A glutamine near the end of a helix stands out in the binding site of this ParB/Sulfiredoxin domain-containing protein from Hyphomicrobiales, offering a polar amide beside a largely aliphatic surface. The binder is a 64-residue miniprotein that meets this surface with two helices. All structures and effects on binding described here come from computation, and none has been measured.

Target sequence: MTGTDLILISPSDLRPTEAFHPDRVRAVIALIVAGQAWTQPICVERASLAILDGHHRHAAALQLGLARVPVRMFDYERVELGSWRHDWCPTRLEVLRRARDGDLYPPKTTRHTFTAGETISIALARLT

Starting binder sequence: SREARLFYQDIAAISRGGIADNQRAHAKAGGREKREHAAIIRIFKRMLRIQEAYVRREKRLEAQ

Structure prediction before any mutation:
Amino acid sequence: MTGTDLILISPSDLRPTEAFHPDRVRAVIALIVAGQAWTQPICVERASLAILDGHHRHAAALQLGLARVPVRMFDYERVELGSWRHDWCPTRLEVLRRARDGDLYPPKTTRHTFTAGETISIALARLT
Amino acid sequence: SREARLFYQDIAAISRGGIADNQRAHAKAGGREKREHAAIIRIFKRMLRIQEAYVRREKRLEAQ
């Protein structure tokens, strides 16, 4: 699998690994409302549904009461993992433990790099 | 908390803006375009109801 799987999944089934900034969630909500569509899938680890990227979009979906969100599924060993913090390097195992246990990193802790996916535009009506 | 209430109030204001924009477009549109705006208005009104419920919940928590 190239990490290009796209499915619609309940945001309540996803497991965050990091906290979010409320101001950024507000900005994401404004973009979704203005565009009336979802354009950037949330990137998750296939086995655990841990969020690797898109924590603010996930929070926005919960606040908007969406029934489902577009998700790209990845095998974690094929995803580049780094850090927004110098002097520190996360491990995949610790990221997954935090998702499992609800022991969230502060915002902007891990940095995941993914292969480019196709641009999407899924009408908001399909997500309710 | 006061912070949570203000957050939900801001989100509700965004939803109200989206409703108002679509109501204006709906009034000017015809045919399929008009039906599309009506559908979007219904979606945003549903979202707003959820957001207003959260505002009420946070107001109650602040009063404790």

The glutamine, target Q63, initially lies against F7 and I11 of the binder's first helix, while binder I14 covers target I29, A30 and V33. The second helix contributes I40, I43, F44 and M47. Each variant is made from and compared with the baseline, the best design up to that point.

## Position 18

G18L, in the binder's first helix, gives a predicted loss. The glycine only grazes target V33, and with leucine the binder cannot be placed reliably. There may be too little room here for a bulky side chain. The starting design remains the baseline.

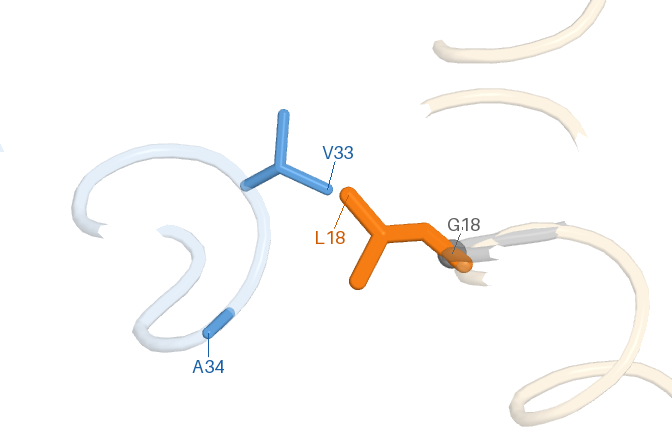
G18L overlaid on the earlier pose near target V33 and A34, with the old residue in gray, the new one in orange and target residues in blue. The close-ups each come from a single predicted structure, whose polar contacts are dashed; the text goes by what most predictions agree on, which may be fewer bonds.

## Positions 8 and 40

With Y8Q/I40Q, the modelled interface deteriorates. In the baseline, binder Y8 brushes target Q63 and binder I40 rests on target Q36. The variant has no dependable bound model and is set aside. Reduced nonpolar surface is a plausible cause, although either substitution could be responsible.

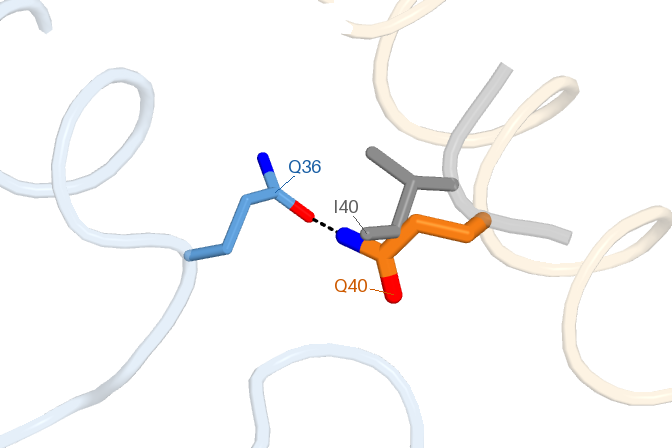
Binder substitution I40Q beside target Q36.

## Position 21

D21K produces a large predicted gain. The aspartate, on the first helix, has no persistent partner, and the lysine only just reaches target A34. So slight a contact does not explain the result, though the charge reversal may suit the surrounding electrostatics. K21 enters the baseline.

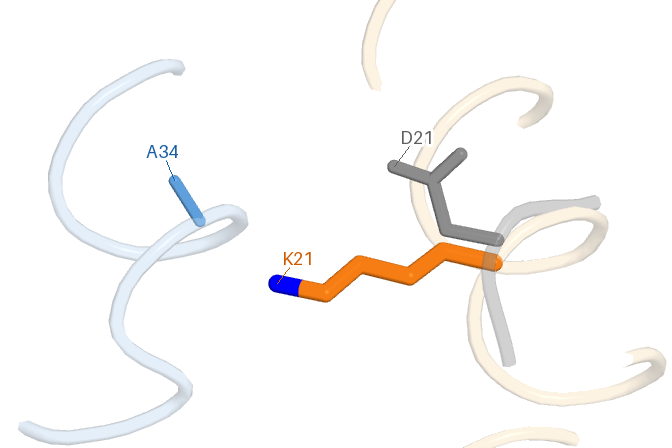
Binder substitution D21K beside target A34.

## Position 39

A large predicted loss follows from A39Q, in the second helix. Alanine makes no lasting contact with the target, whereas glutamine lightly touches target A125. The contacts offer no clear reason for the penalty, and the baseline is unchanged.

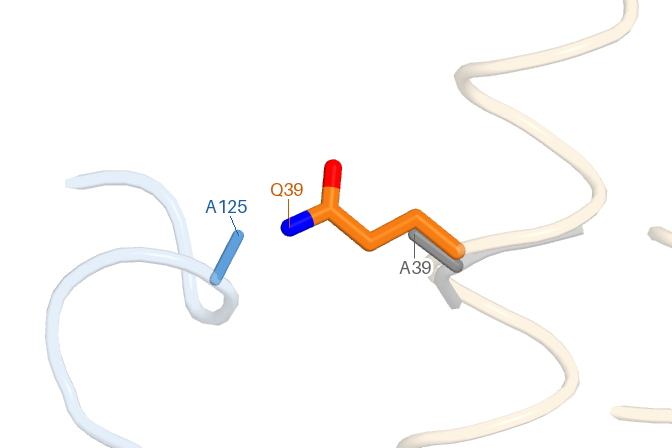
Binder substitution A39Q beside target A125.

## Positions 7 and 43

The modelled interface deteriorates sharply with F7D/I43A. Binder F7 lies against target P22, V25 and Q63, and binder I43 against target A125 and T128; once both are replaced, no convincing arrangement emerges. Aspartate would bring charge to a mostly nonpolar patch, and alanine would remove much of a packing side chain. Either could do the damage, and neither is kept.

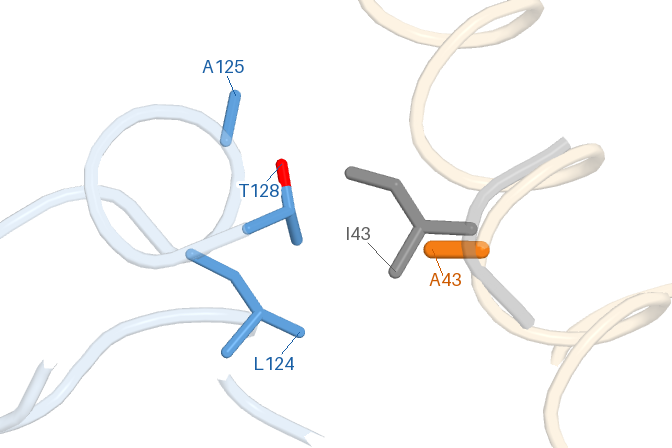
I43A overlaid on the earlier pose, with target L124, A125 and T128.

## Position 47

M47L causes a large predicted loss. The methionine reaches from the second helix to target L64, while the leucine variant has no well-defined placement. Since both residues are hydrophobic, shape probably matters: methionine is longer and flexible, and may fit where branched leucine cannot. M47 stays.

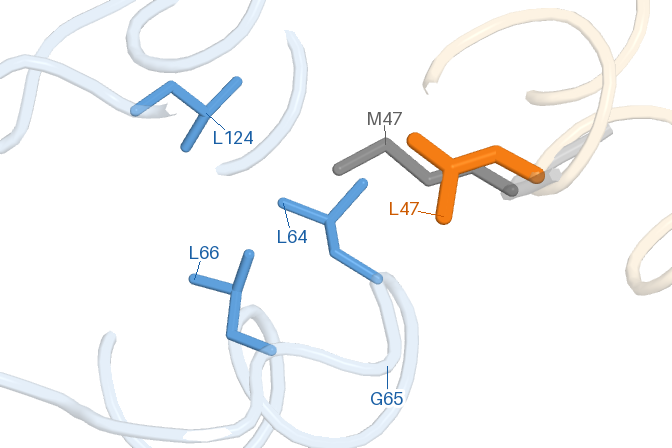
M47L overlaid on the earlier pose, with target L64, G65, L66 and L124.

## Positions 6 and 7

With L6I/F7Y, the modelled interface improves. Binder position 6 has no regular target contact before or after. At position 7, tyrosine preserves the ring's packing against target P22 and Q63 and adds a hydrogen bond to Q63, but gives up V25. Binder I14 also loses its contact with target I29. The new bond is a plausible source of the gain, although an indirect effect of I6 cannot be excluded. Both substitutions are carried forward.

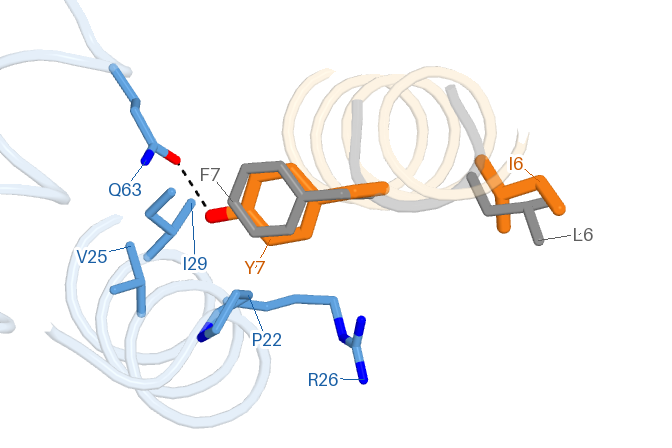
L6I/F7Y with target P22, V25, R26, I29 and Q63.

## Positions 7 and 14

Y7W/I14K brings a large predicted loss. Tryptophan enlarges the ring beside target P22 and lacks the hydroxyl that tyrosine can offer Q63. Lysine puts a charge where isoleucine covered the nonpolar target residues A30 and V33. Either mismatch might explain why the binder's position becomes uncertain, and the baseline stands.

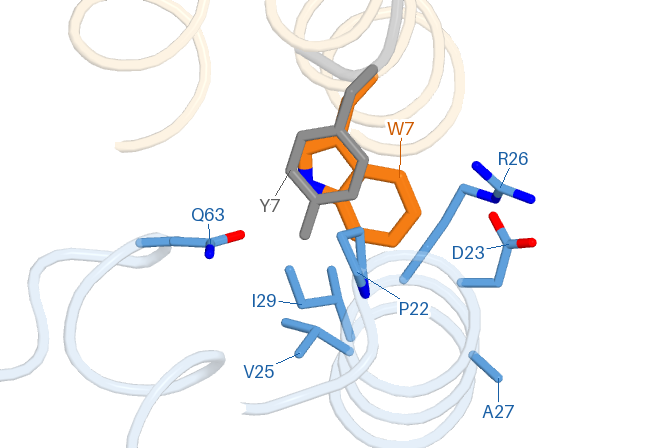
Y7W overlaid on the earlier pose, with target residues including P22, V25, R26 and Q63.

## Positions 22 and 43

For N22H/I43Y, the predicted loss is also large. Binder N22 forms a hydrogen bond with target Q36, and binder I43 fits against target L124, A125 and T128. The variant yields no trustworthy complex and is dropped. Histidine may miss the hydrogen-bond geometry, or tyrosine may crowd the space that isoleucine fills.

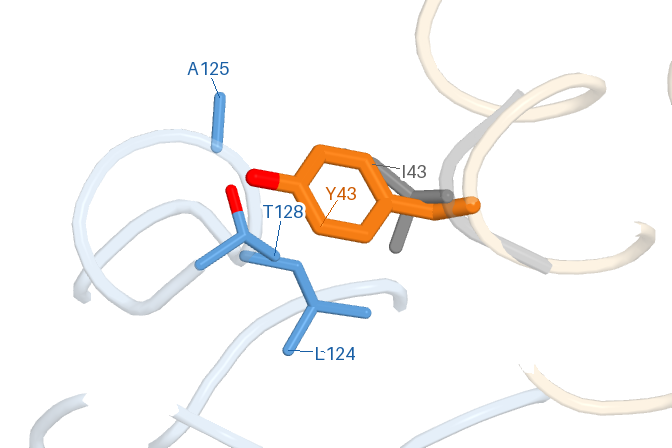
I43Y overlaid on the earlier pose, with target L124, A125 and T128.

## Positions 18 and 44

G18F/F44H makes the modelled interface deteriorate markedly. Binder F44 sits among target V33, Q36 and L124, and binder G18 also approaches V33. Histidine is a smaller, more polar ring, while phenylalanine adds bulk where leucine was already unfavorable. Both may contribute, but there is no reliable bound geometry to inspect. Neither is retained.

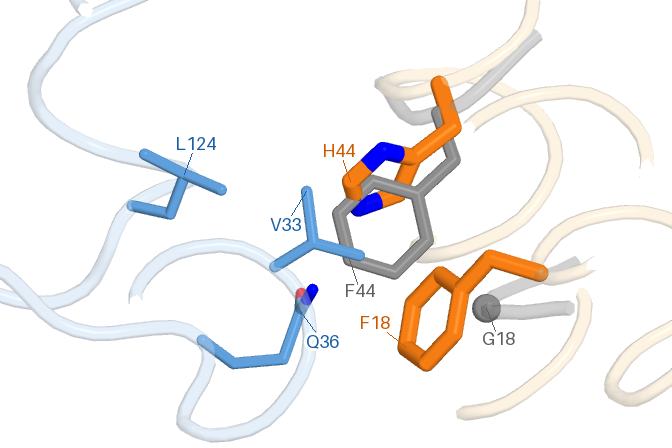
G18F/F44H with target V33, Q36 and L124.

## Positions 15 and 39

S15L/A39Q yields a predicted gain. Serine 15, in the first helix, has no steady partner, but leucine packs against target L64; binder Q39 again just touches target A125. Contacts around target Q63 rearrange: binder Y8 and I11 now pack against it, binder Q51 bonds to its backbone, and binder Y7 loses both its packing and its hydrogen bond there. I11 also parts from target R26.

Because A39Q alone was strongly unfavorable, the added hydrophobic contact of L15 is the likelier cause. However, the baseline has since changed, and S15L is not tested alone. Both substitutions join the baseline.

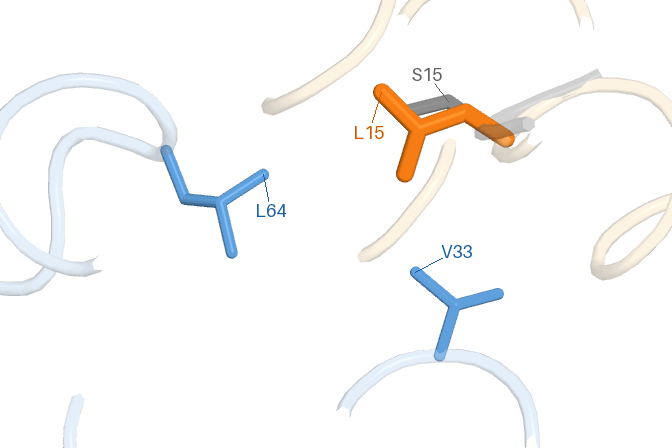
Binder substitution S15L with target V33 and L64.

## Positions 14 and 44

A large predicted loss accompanies I14K/F44I. Binder I14 and F44 converge on target V33, with I14 also covering A30 and F44 reaching Q36 and L124. Introducing charge at one position and removing the ring at the other probably disrupts this shared packing, though their effects cannot be separated. The variant lacks a settled placement and is discarded.

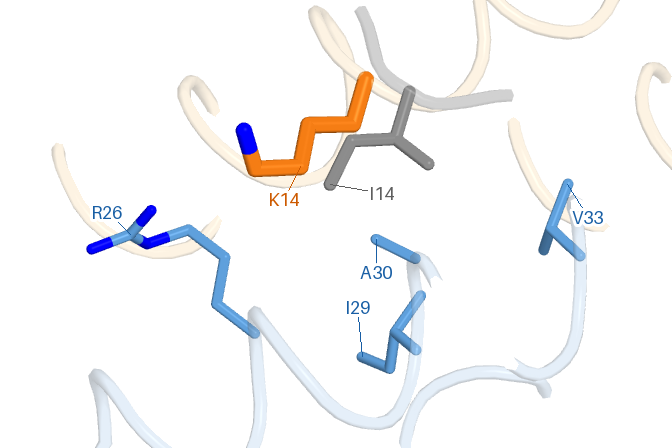
Binder substitution I14K with target R26, I29, A30 and V33.

## Position 8

Y8T leaves predicted binding essentially unchanged. The tyrosine rests on target Q63, which the shorter threonine scarcely reaches, while binder I43 picks up a contact with target L124. The ring seems dispensable, or its removal is offset. The baseline keeps Y8.

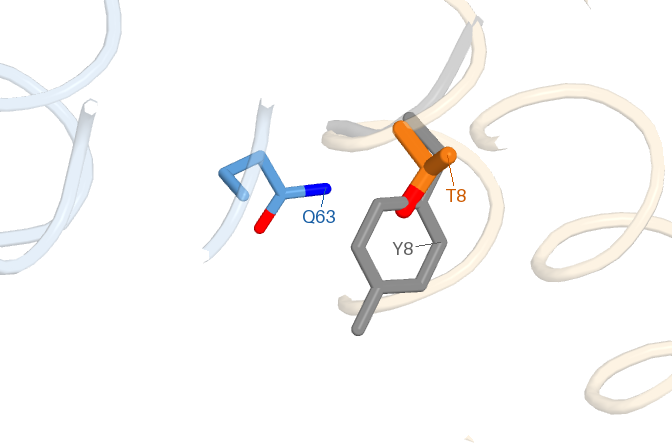
Binder substitution Y8T beside target Q63.

## Positions 21 and 22

The modelled interface holds about level with K21S/N22P. Serine gives up lysine's light touch on target A34, and proline replaces the hydrogen bond to target Q36 with a glancing contact. New packing may compensate, as binder I14, Q39 and I43 meet target R26, A125 and L124, respectively. The result hints that D21K helped mainly by removing aspartate. The pair is not adopted.

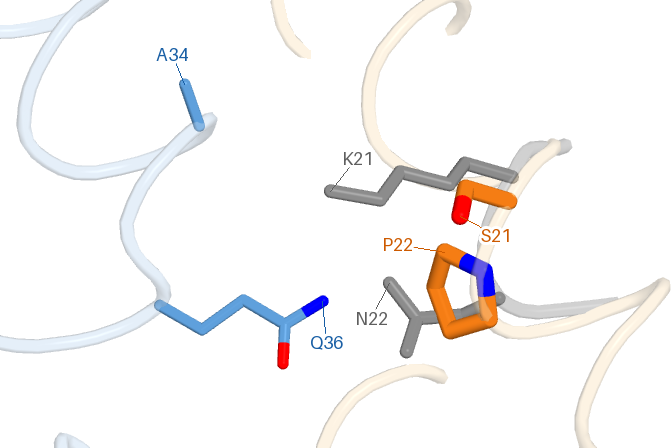
K21S/N22P with target A34 and Q36.

## Positions 44 and 51

F44Y/Q51N is roughly neutral for predicted binding. Tyrosine 44 retains packing against target V33 and L124, loses it against Q36, and forms a hydrogen bond to the V33 backbone. Asparagine 51, like glutamine, bonds to both the backbone and side chain of target Q63. Conserving the ring and the amide appears sufficient, and the baseline is unaltered.

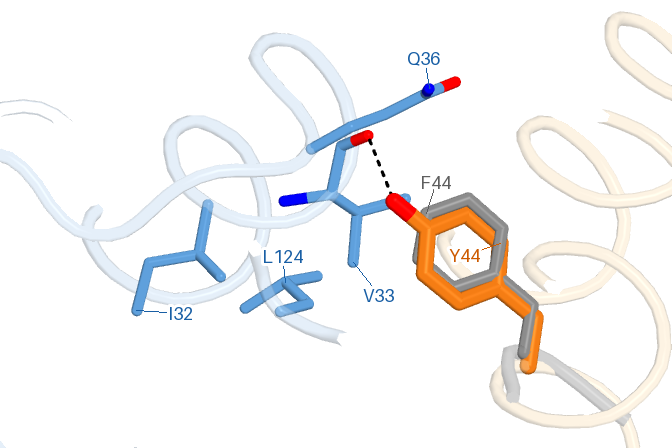
Binder substitution F44Y with target I32, V33, Q36 and L124.

## Position 51

Little predicted change results from Q51L. Leucine forfeits the hydrogen bonds to target Q63 and only skims Q63 and L64. Binder Y8 and I11 also stop packing against Q63, but binder Y7 regains its packing and hydrogen bond there and meets target R26. Q63 thus seems to accept alternative partners. Q51 is retained.

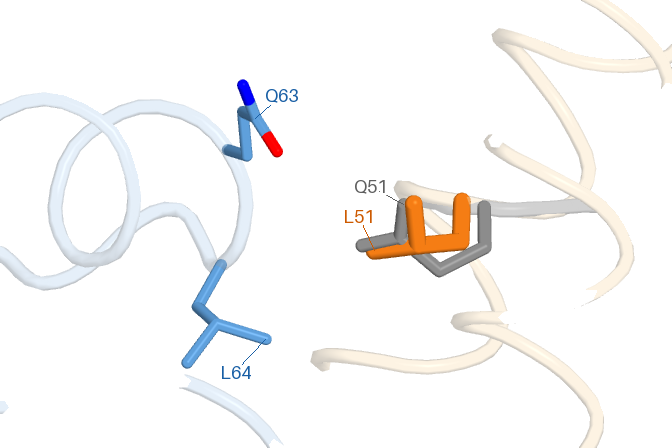
Binder substitution Q51L with target Q63 and L64.

## What the predictions favor

The best design overall is the S15L/A39Q variant, which carries L6I/F7Y/S15L/D21K/A39Q and shows a large predicted gain over the start.

Final binder sequence: SREARIYYQDIAAILRGGIAKNQRAHAKAGGREKREHAQIIRIFKRMLRIQEAYVRREKRLEAQ

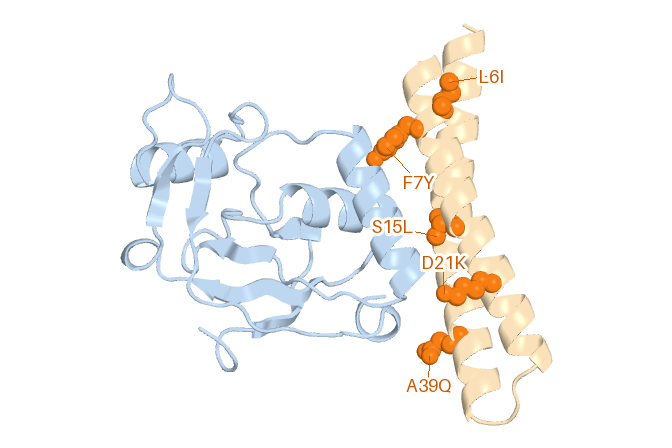
The final complex, with the target in pale blue, the binder in pale orange and side chains that differ from the start as orange spheres.

In this confidently modelled complex, hydrophobic side chains carry most of the interface. Binder I11 covers target I29, binder I14 and F44 flank target V33, binder L15 and M47 share target L64, and binder I43 meets target A125 and T128. Around them, binder Y7, D10 and I40 rest on target P22, R26 and Q36, respectively. Hydrogen bonds link binder N22 to target Q36, R46 to the target G65 backbone, and Q51 to target Q63.

The predictions favor glycine at binder position 18, methionine over leucine at 47, and lysine over aspartate at 21. Paired substitutions give less direct support to leucine at 15, isoleucine at 14 and 43, and phenylalanine or tyrosine at 7 and 44. The ring at 8 and the hydrogen bonds at 22 and 51 appear replaceable. The models argue against bulk at 18 and against A39Q on its own and, more tentatively, against charge at 7 or 14, a much smaller or larger residue at 43, and histidine or isoleucine at 44.